# Substitutions in an antibody Fv against an NHLP-related RiPP peptide

The target was an NHLP-related RiPP peptide from Xanthomonadales: MPTNSNLEALFDKLANDDGFRSRLEANPAAALGELGIEVPAAMKNETVNLPSKEAVQAKRAQWLAQAHDAPHAMMIFFCLK

The starting Fv, numbered sequentially along each chain, was: VH: EVKLVESGGGLVQPGGSLRLACATSGFTFSDEIMSWVRQPPGKALEWLGFILSKKNGETTEYSASVKGRFTISRDNSQSSLYLQMNTLRAEDSATYYCARNDERYGLNFAYWGQGTLVTVSA VL: DIVMTQSPSSLAVSAGEKVTMNCKSSQSLQEFLFGKNLLAWYQQKPGQSPKLLIYWASRRVSGVPDRFTGSGSGTDFALTISSVQAEDLAVYYCKQYSGLPTFGGGTKLEIK

Computed backbone of the complex, before any changes:
Amino acid sequence: MPTNSNLEALFDKLANDDGFRSRLEANPAAALGELGIEVPAAMKNETVNLPSKEAVQAKRAQWLAQAHDAPHAMMIFFCLK
Amino acid sequence: EVKLVESGGGLVQPGGSLRLACATSGFTFSDEIMSWVRQPPGKALEWLGFILSKKNGETTEYSASVKGRFTISRDNSQSSLYLQMNTLRAEDSATYYCARNDERYGLNFAYWGQGTLVTVSA
Amino acid sequence: DIVMTQSPSSLAVSAGEKVTMNCKSSQSLQEFLFGKNLLAWYQQKPGQSPKLLIYWASRRVSGVPDRFTGSGSGTDFALTISSVQAEDLAVYYCKQYSGLPTFGGGTKLEIK
């Protein structure tokens, strides 16, 4: 999972970019694709439930550490090929 | 039809070693993440570790209970999964299952073998 | 490791009754992007390998009867069987997959 830079870009967008957040809510696969993140077929029709910008700012370090410690869980959502 | 068949279980003395195999068929083995799960008689299931697909580098991860003593490997040309168990203890006595992580179901275990019994006893 | 606690450890009911069994995790299983709860339920009938019933806390695997309902969010989850049948005799395990996977201790369901 080349995920540290991909995840940091995602958190930057979630914390700061209202346009990206709207695109992600409308079409998760397309918006994640802007960041080079591929969504598996099993997830392509799932809707997101985005954290607030404030929650992202408060928790991004925790979420990055969790992703590092549980890469198989990240593979459910990202790069499951 | 997806099939998983474990073998190699038996009686072993404490401190001994044993190698389990899981023969697979009915799917493209190299594309799949595989896990080992054990169950001591009359007790709960315990996940032991997984090995990633060929595309994802075949890296392994282990539960704390077996890390350093057990090694998961795969032979994609023979569609087979292996568990090398070293420094066995009485608490390692269990039925050992191989299982396939299923992308359709959040990488949960939709396919299991029948299990192979390992008894660690003096 | 994330600890999974199941209750009760066992119960016995008559066929046709409704049962609910509980599973609690030591930390939230809800992930940040899709809001999915990374909790699964397995059924293990006597002498058999486990069978996956529920994933994402509440989504049934294809072929699982609709009398099985998973519910809950965060740290508190339940499996409900709306009208228990004789073939439901089994031990039921919850499993989290938010961290390295861990199972609960199981709930043994017996039919009177």

All structures and binding changes were computational predictions rather than measurements.

1. Heavy-chain Leu107Thr with light-chain Gly99Phe was predicted to bind more loosely than the starting design. The smaller, polar threonine kept target Ile76 but exchanged Met75 for Leu80. Phenylalanine met target Gln66 and Ala70 in place of glycine's backbone hydrogen bond to His72, and the binder shifted.

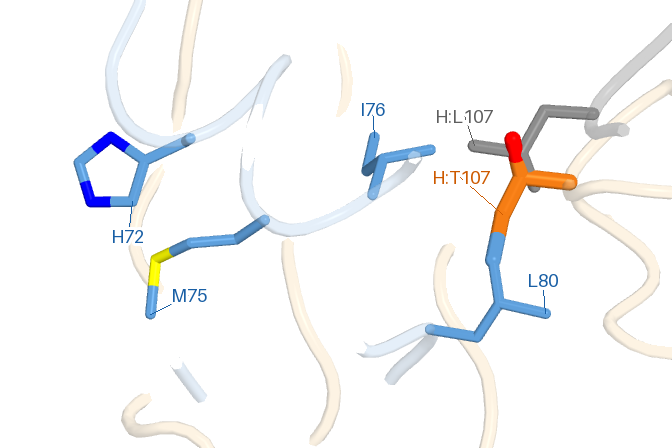
Heavy-chain Leu107Thr, old side chain gray and new orange, with target His72, Met75, Ile76 and Leu80 in blue. Dashes in these pictures mark polar contacts in a single prediction; a bond that most other predictions lack is treated as absent in the text.

2. For this binder, heavy-chain Glu103Asp with light-chain Arg59Asn was predicted to hinder binding severely. Aspartate gained a salt bridge to target Lys81, while neutral asparagine surrendered the one to target Glu46, perhaps the more valuable charge pair.

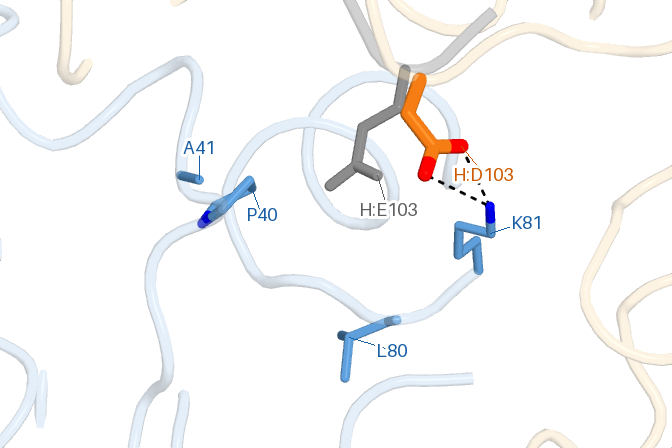
Heavy-chain Glu103Asp with target Pro40, Ala41, Leu80 and Lys81.

3. The mutant with light-chain Lys36Tyr and Pro101Gln was computed to be far weaker than the running best. Lysine had formed a salt bridge with target Glu46, and proline had rested against target His72. The mutant could not be placed reliably, so its contacts offered no explanation.

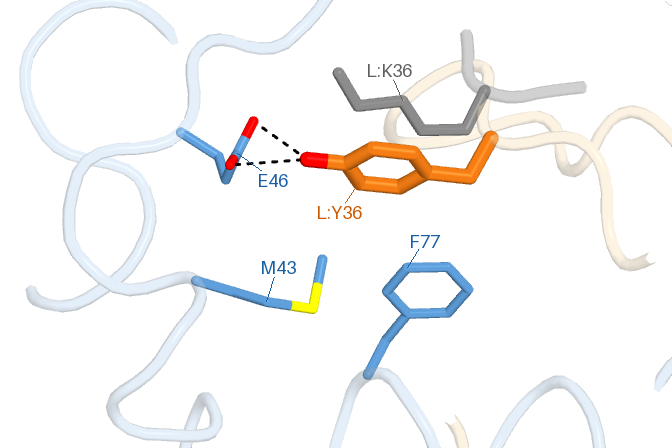
Light-chain Lys36Tyr with target Met43, Glu46 and Phe77.

4. Introduced together, heavy-chain Leu52Tyr and Arg104Phe were about neutral for predicted binding and were not retained. Tyrosine kept target Met75, added Met1 and Pro71, and hydrogen-bonded to the His72 backbone. Phenylalanine lay against target Ala42, which arginine had only grazed. The extra contacts brought no evident benefit.

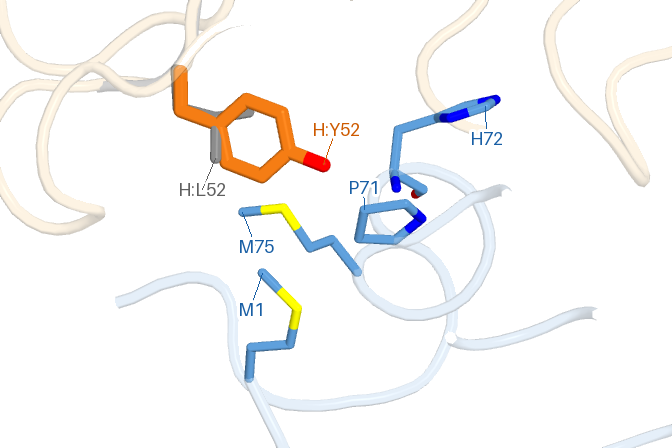
Heavy-chain Leu52Tyr with target Met1, Pro71, His72 and Met75.

5. Modelled with the target, the mutant carrying heavy-chain Phe50Val and light-chain Asn37Asp seemed a stronger binder and became the running best. Valine still touched target His72, while heavy-chain Glu61 gained hydrogen bonds to that histidine, backbone included, and contact with target Pro71. Removing the bulky ring may have made room for this polar pairing. Light-chain position 37 made no lasting contact before or after, although its contribution could not be excluded.

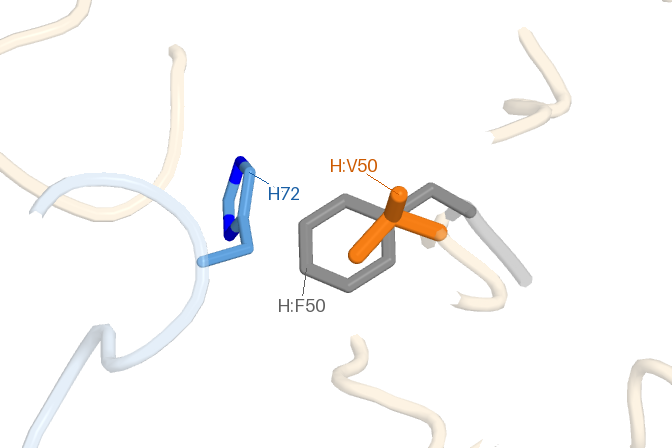
Heavy-chain Phe50Val with target His72.

6. Heavy-chain Leu107Phe with light-chain Gly35Leu was predicted to bind far more loosely than the running best. Phenylalanine kept target Ile76 but traded His72 and Met75 for Pro40, and the new leucine met target Asn49. The binder moved, losing light-chain contacts with target Phe77 and Phe78, which suggested that the added bulk fitted poorly.

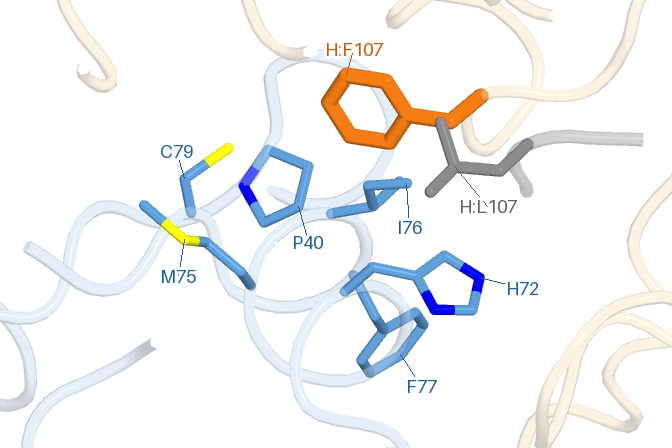
Heavy-chain Leu107Phe with target residues including Pro40, His72, Met75 and Ile76.

7. Heavy-chain Gly106Ala with light-chain Gln27Leu hindered computed binding. Alanine, like glycine, only brushed target Ile76, and leucine lost glutamine's marginal contact with target Gln66. These small differences did not explain the result.

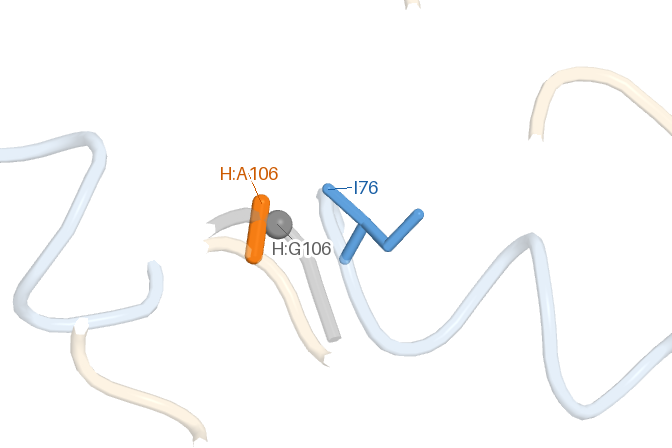
Heavy-chain Gly106Ala with target Ile76.

8. The binder with heavy-chain Ile33Leu and light-chain Trp56Phe was predicted to be stronger than the running best, and both substitutions were carried forward. Leucine preserved the contact with target Met75. Phenylalanine kept target Met43 and exchanged Glu46 for Ile76, plausibly a better partner for a nonpolar ring. Neither substitution was tested alone.

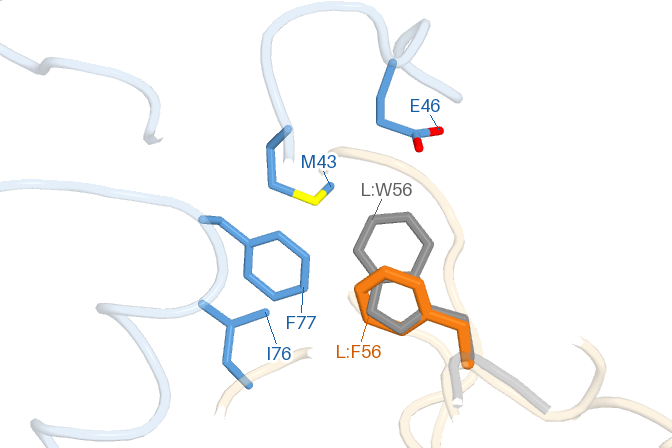
Light-chain Trp56Phe with target Met43, Glu46, Ile76 and Phe77.

9. Introduced into this binder, light-chain Phe32Gln and Gly35Asp were a large setback for predicted binding. Phenylalanine had covered target Leu10, Phe11, Leu14 and Trp63, while glycine had skimmed target Asn49. Polar glutamine probably suited that hydrophobic cluster poorly, but no dependable arrangement of the complex emerged to show it.

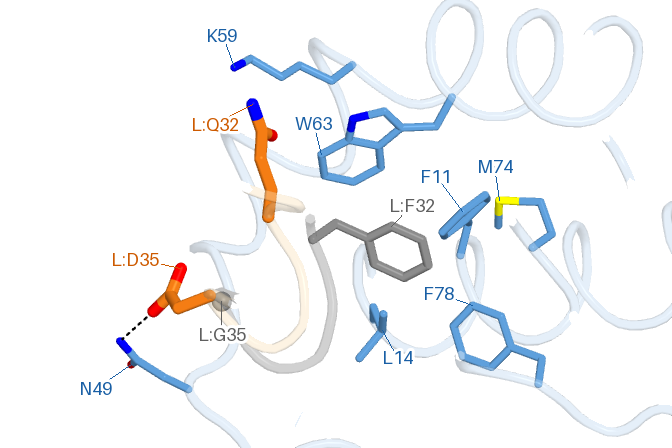
Light-chain Phe32Gln and Gly35Asp with target residues including Phe11, Leu14, Asn49 and Trp63.

10. As modelled, the mutant with heavy-chain Leu33Thr and light-chain Tyr97Ile seemed a much weaker binder. Isoleucine maintained contact with target Ile76, but the shorter threonine scarcely reached target Met75. Heavy-chain Glu61 also lost its hydrogen bonds to target His72, and either loss could have mattered.

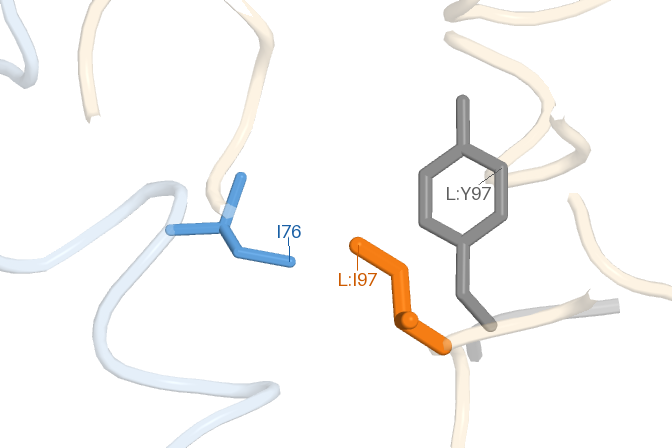
Light-chain Tyr97Ile with target Ile76.

11. Heavy-chain Glu103Asp with light-chain Pro101Phe gave far looser predicted binding than the running best. Where glutamate had grazed target Ala42, aspartate bonded to the Ala41 and Ala42 backbone and paired with Lys81. Phenylalanine lost proline's faint touch on target His72, and the repositioned binder gave up heavy-chain contacts with target His72 and Met75. Again, the new salt bridge apparently failed to compensate.

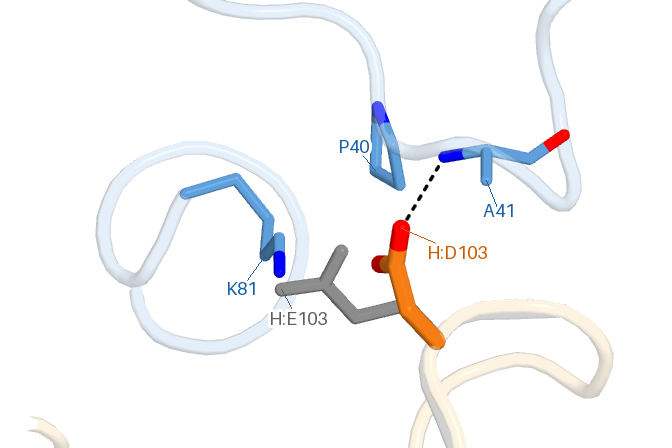
Heavy-chain Glu103Asp with target Pro40, Ala41 and Lys81, the old binder superimposed on the new pose.

12. For this binder, heavy-chain Gly106Tyr with light-chain Phe34Leu was computed to hinder binding. Tyrosine added broad packing and hydrogen bonds around target Ala42, Met43 and Glu46, whereas leucine lost phenylalanine's contacts with target Met43 and Thr47. Light-chain Lys36 lost its salt bridge and light-chain Phe56 its packing, suggesting that tyrosine displaced useful neighbors.

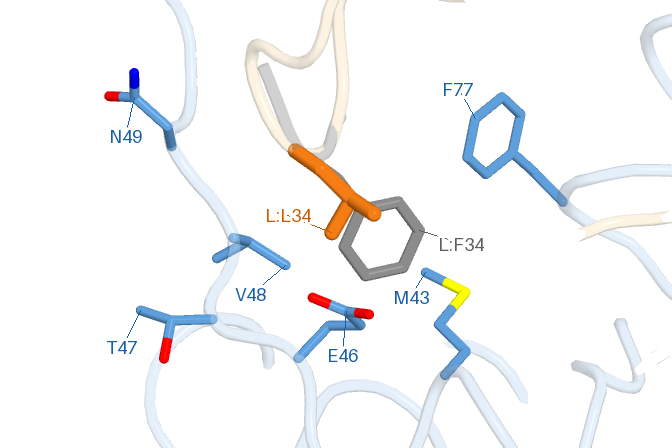
Light-chain Phe34Leu with target residues including Met43, Glu46, Thr47, Val48 and Phe77.

13. The mutant with heavy-chain Gly106Met and light-chain Arg59His was predicted to be far weaker than the running best. Unlike glycine, methionine spread across target Pro40, Ala42, Met43, Ile76 and Phe77. Histidine, shorter than arginine and mostly uncharged, lost the salt bridge to target Glu46. As in mutant 2, that loss was a plausible cause.

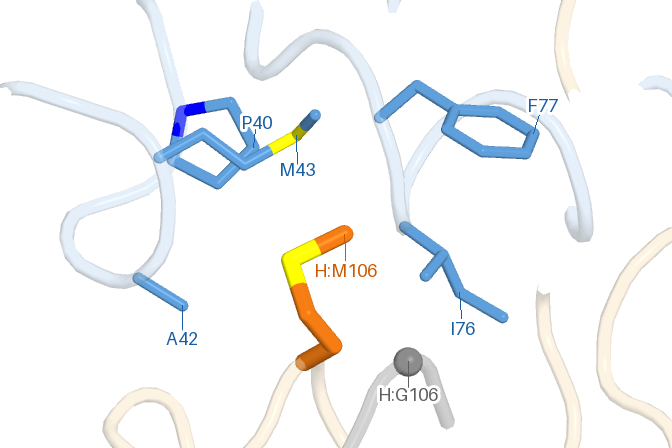
Heavy-chain Gly106Met with target Pro40, Ala42, Met43, Ile76 and Phe77.

14. Introduced together, heavy-chain Val50Gly and light-chain Phe56Lys were a major setback for computed binding. Glycine left target His72 untouched, and other heavy-chain contacts with target Met75 disappeared. Lysine paired with target Glu46 but abandoned Ile76. An added charge pair seemed a poor exchange for this packing.

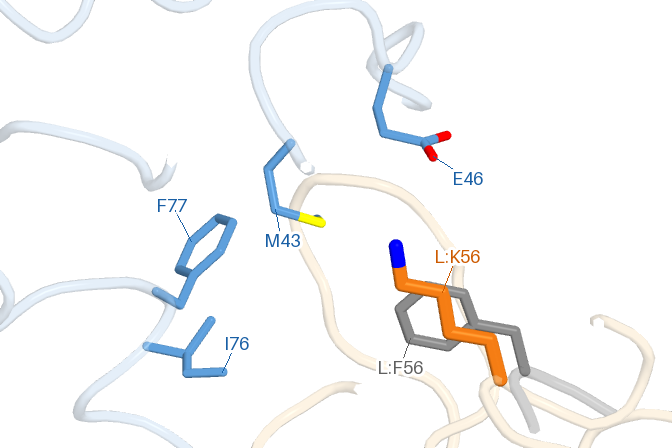
Light-chain Phe56Lys with target Met43, Glu46, Ile76 and Phe77.

15. Modelled in the complex, the mutant with light-chain Tyr97Trp and Gly99Ser appeared to bind much more weakly. Tryptophan lost tyrosine's contact with target Ile76, while serine, like glycine, made only glancing contacts. The binder shifted, perhaps to accommodate the larger side chains, and target His72 lost its packing with heavy-chain Val50 and its hydrogen bonds to heavy-chain Glu61.

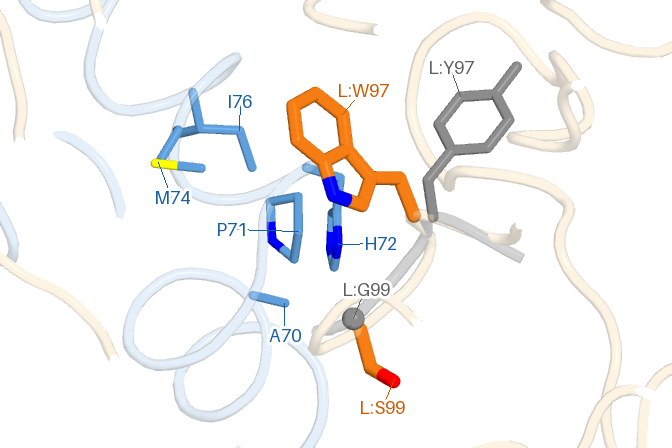
Light-chain Tyr97Trp and Gly99Ser with target Ala70, Pro71, His72, Met74 and Ile76.

16. Heavy-chain Asn56Arg with Gly106Gln was predicted to bind more loosely than the running best. Arginine kept target Met75 and added Leu80. Glutamine settled against target Ile76, which glycine had only brushed, while light-chain Phe56 lost that contact, suggesting competition for one surface.

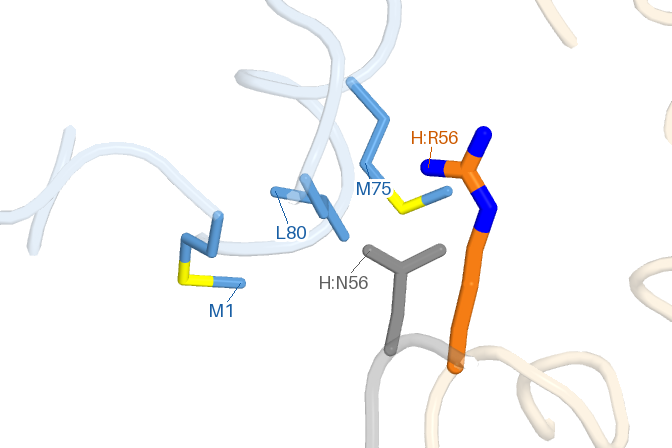
Heavy-chain Asn56Arg with target Met1, Met75 and Leu80.

The best design overall was mutant 8, carrying heavy-chain Ile33Leu and Phe50Val with light-chain Asn37Asp and Trp56Phe: VH: EVKLVESGGGLVQPGGSLRLACATSGFTFSDELMSWVRQPPGKALEWLGVILSKKNGETTEYSASVKGRFTISRDNSQSSLYLQMNTLRAEDSATYYCARNDERYGLNFAYWGQGTLVTVSA VL: DIVMTQSPSSLAVSAGEKVTMNCKSSQSLQEFLFGKDLLAWYQQKPGQSPKLLIYFASRRVSGVPDRFTGSGSGTDFALTISSVQAEDLAVYYCKQYSGLPTFGGGTKLEIK

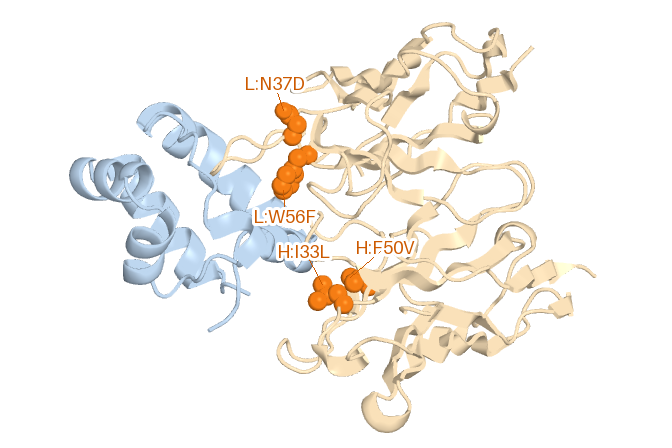
The final complex, target pale blue and binder pale orange, with side chains changed from the start as orange spheres.

Against this target, the predictions favored hydrophobic packing supported by specific polar pairs, although paired substitutions left individual roles uncertain. In the light chain, they favored aromatic residues: Phe32 on the cluster around target Phe11 and Trp63, Phe34 on target Met43, Val48 and Phe77, and Phe56 and Tyr97 on target Ile76. Light-chain Leu33 supplied a backbone hydrogen bond to target Asn49, and positively charged light-chain Lys36 and Arg59 paired with target Glu46.

In the heavy chain, the predictions favored leucines at 33 and 107 against target Met75, with tyrosine tolerated in place of Leu52, and compact Val50 and hydrogen-bonding Glu61 at target His72. They disfavored mutants that enlarged heavy-chain Gly106, made the main hydrophobic contacts polar, or gained new contacts at the expense of the established salt bridges and hydrogen bonds to target Glu46 and His72.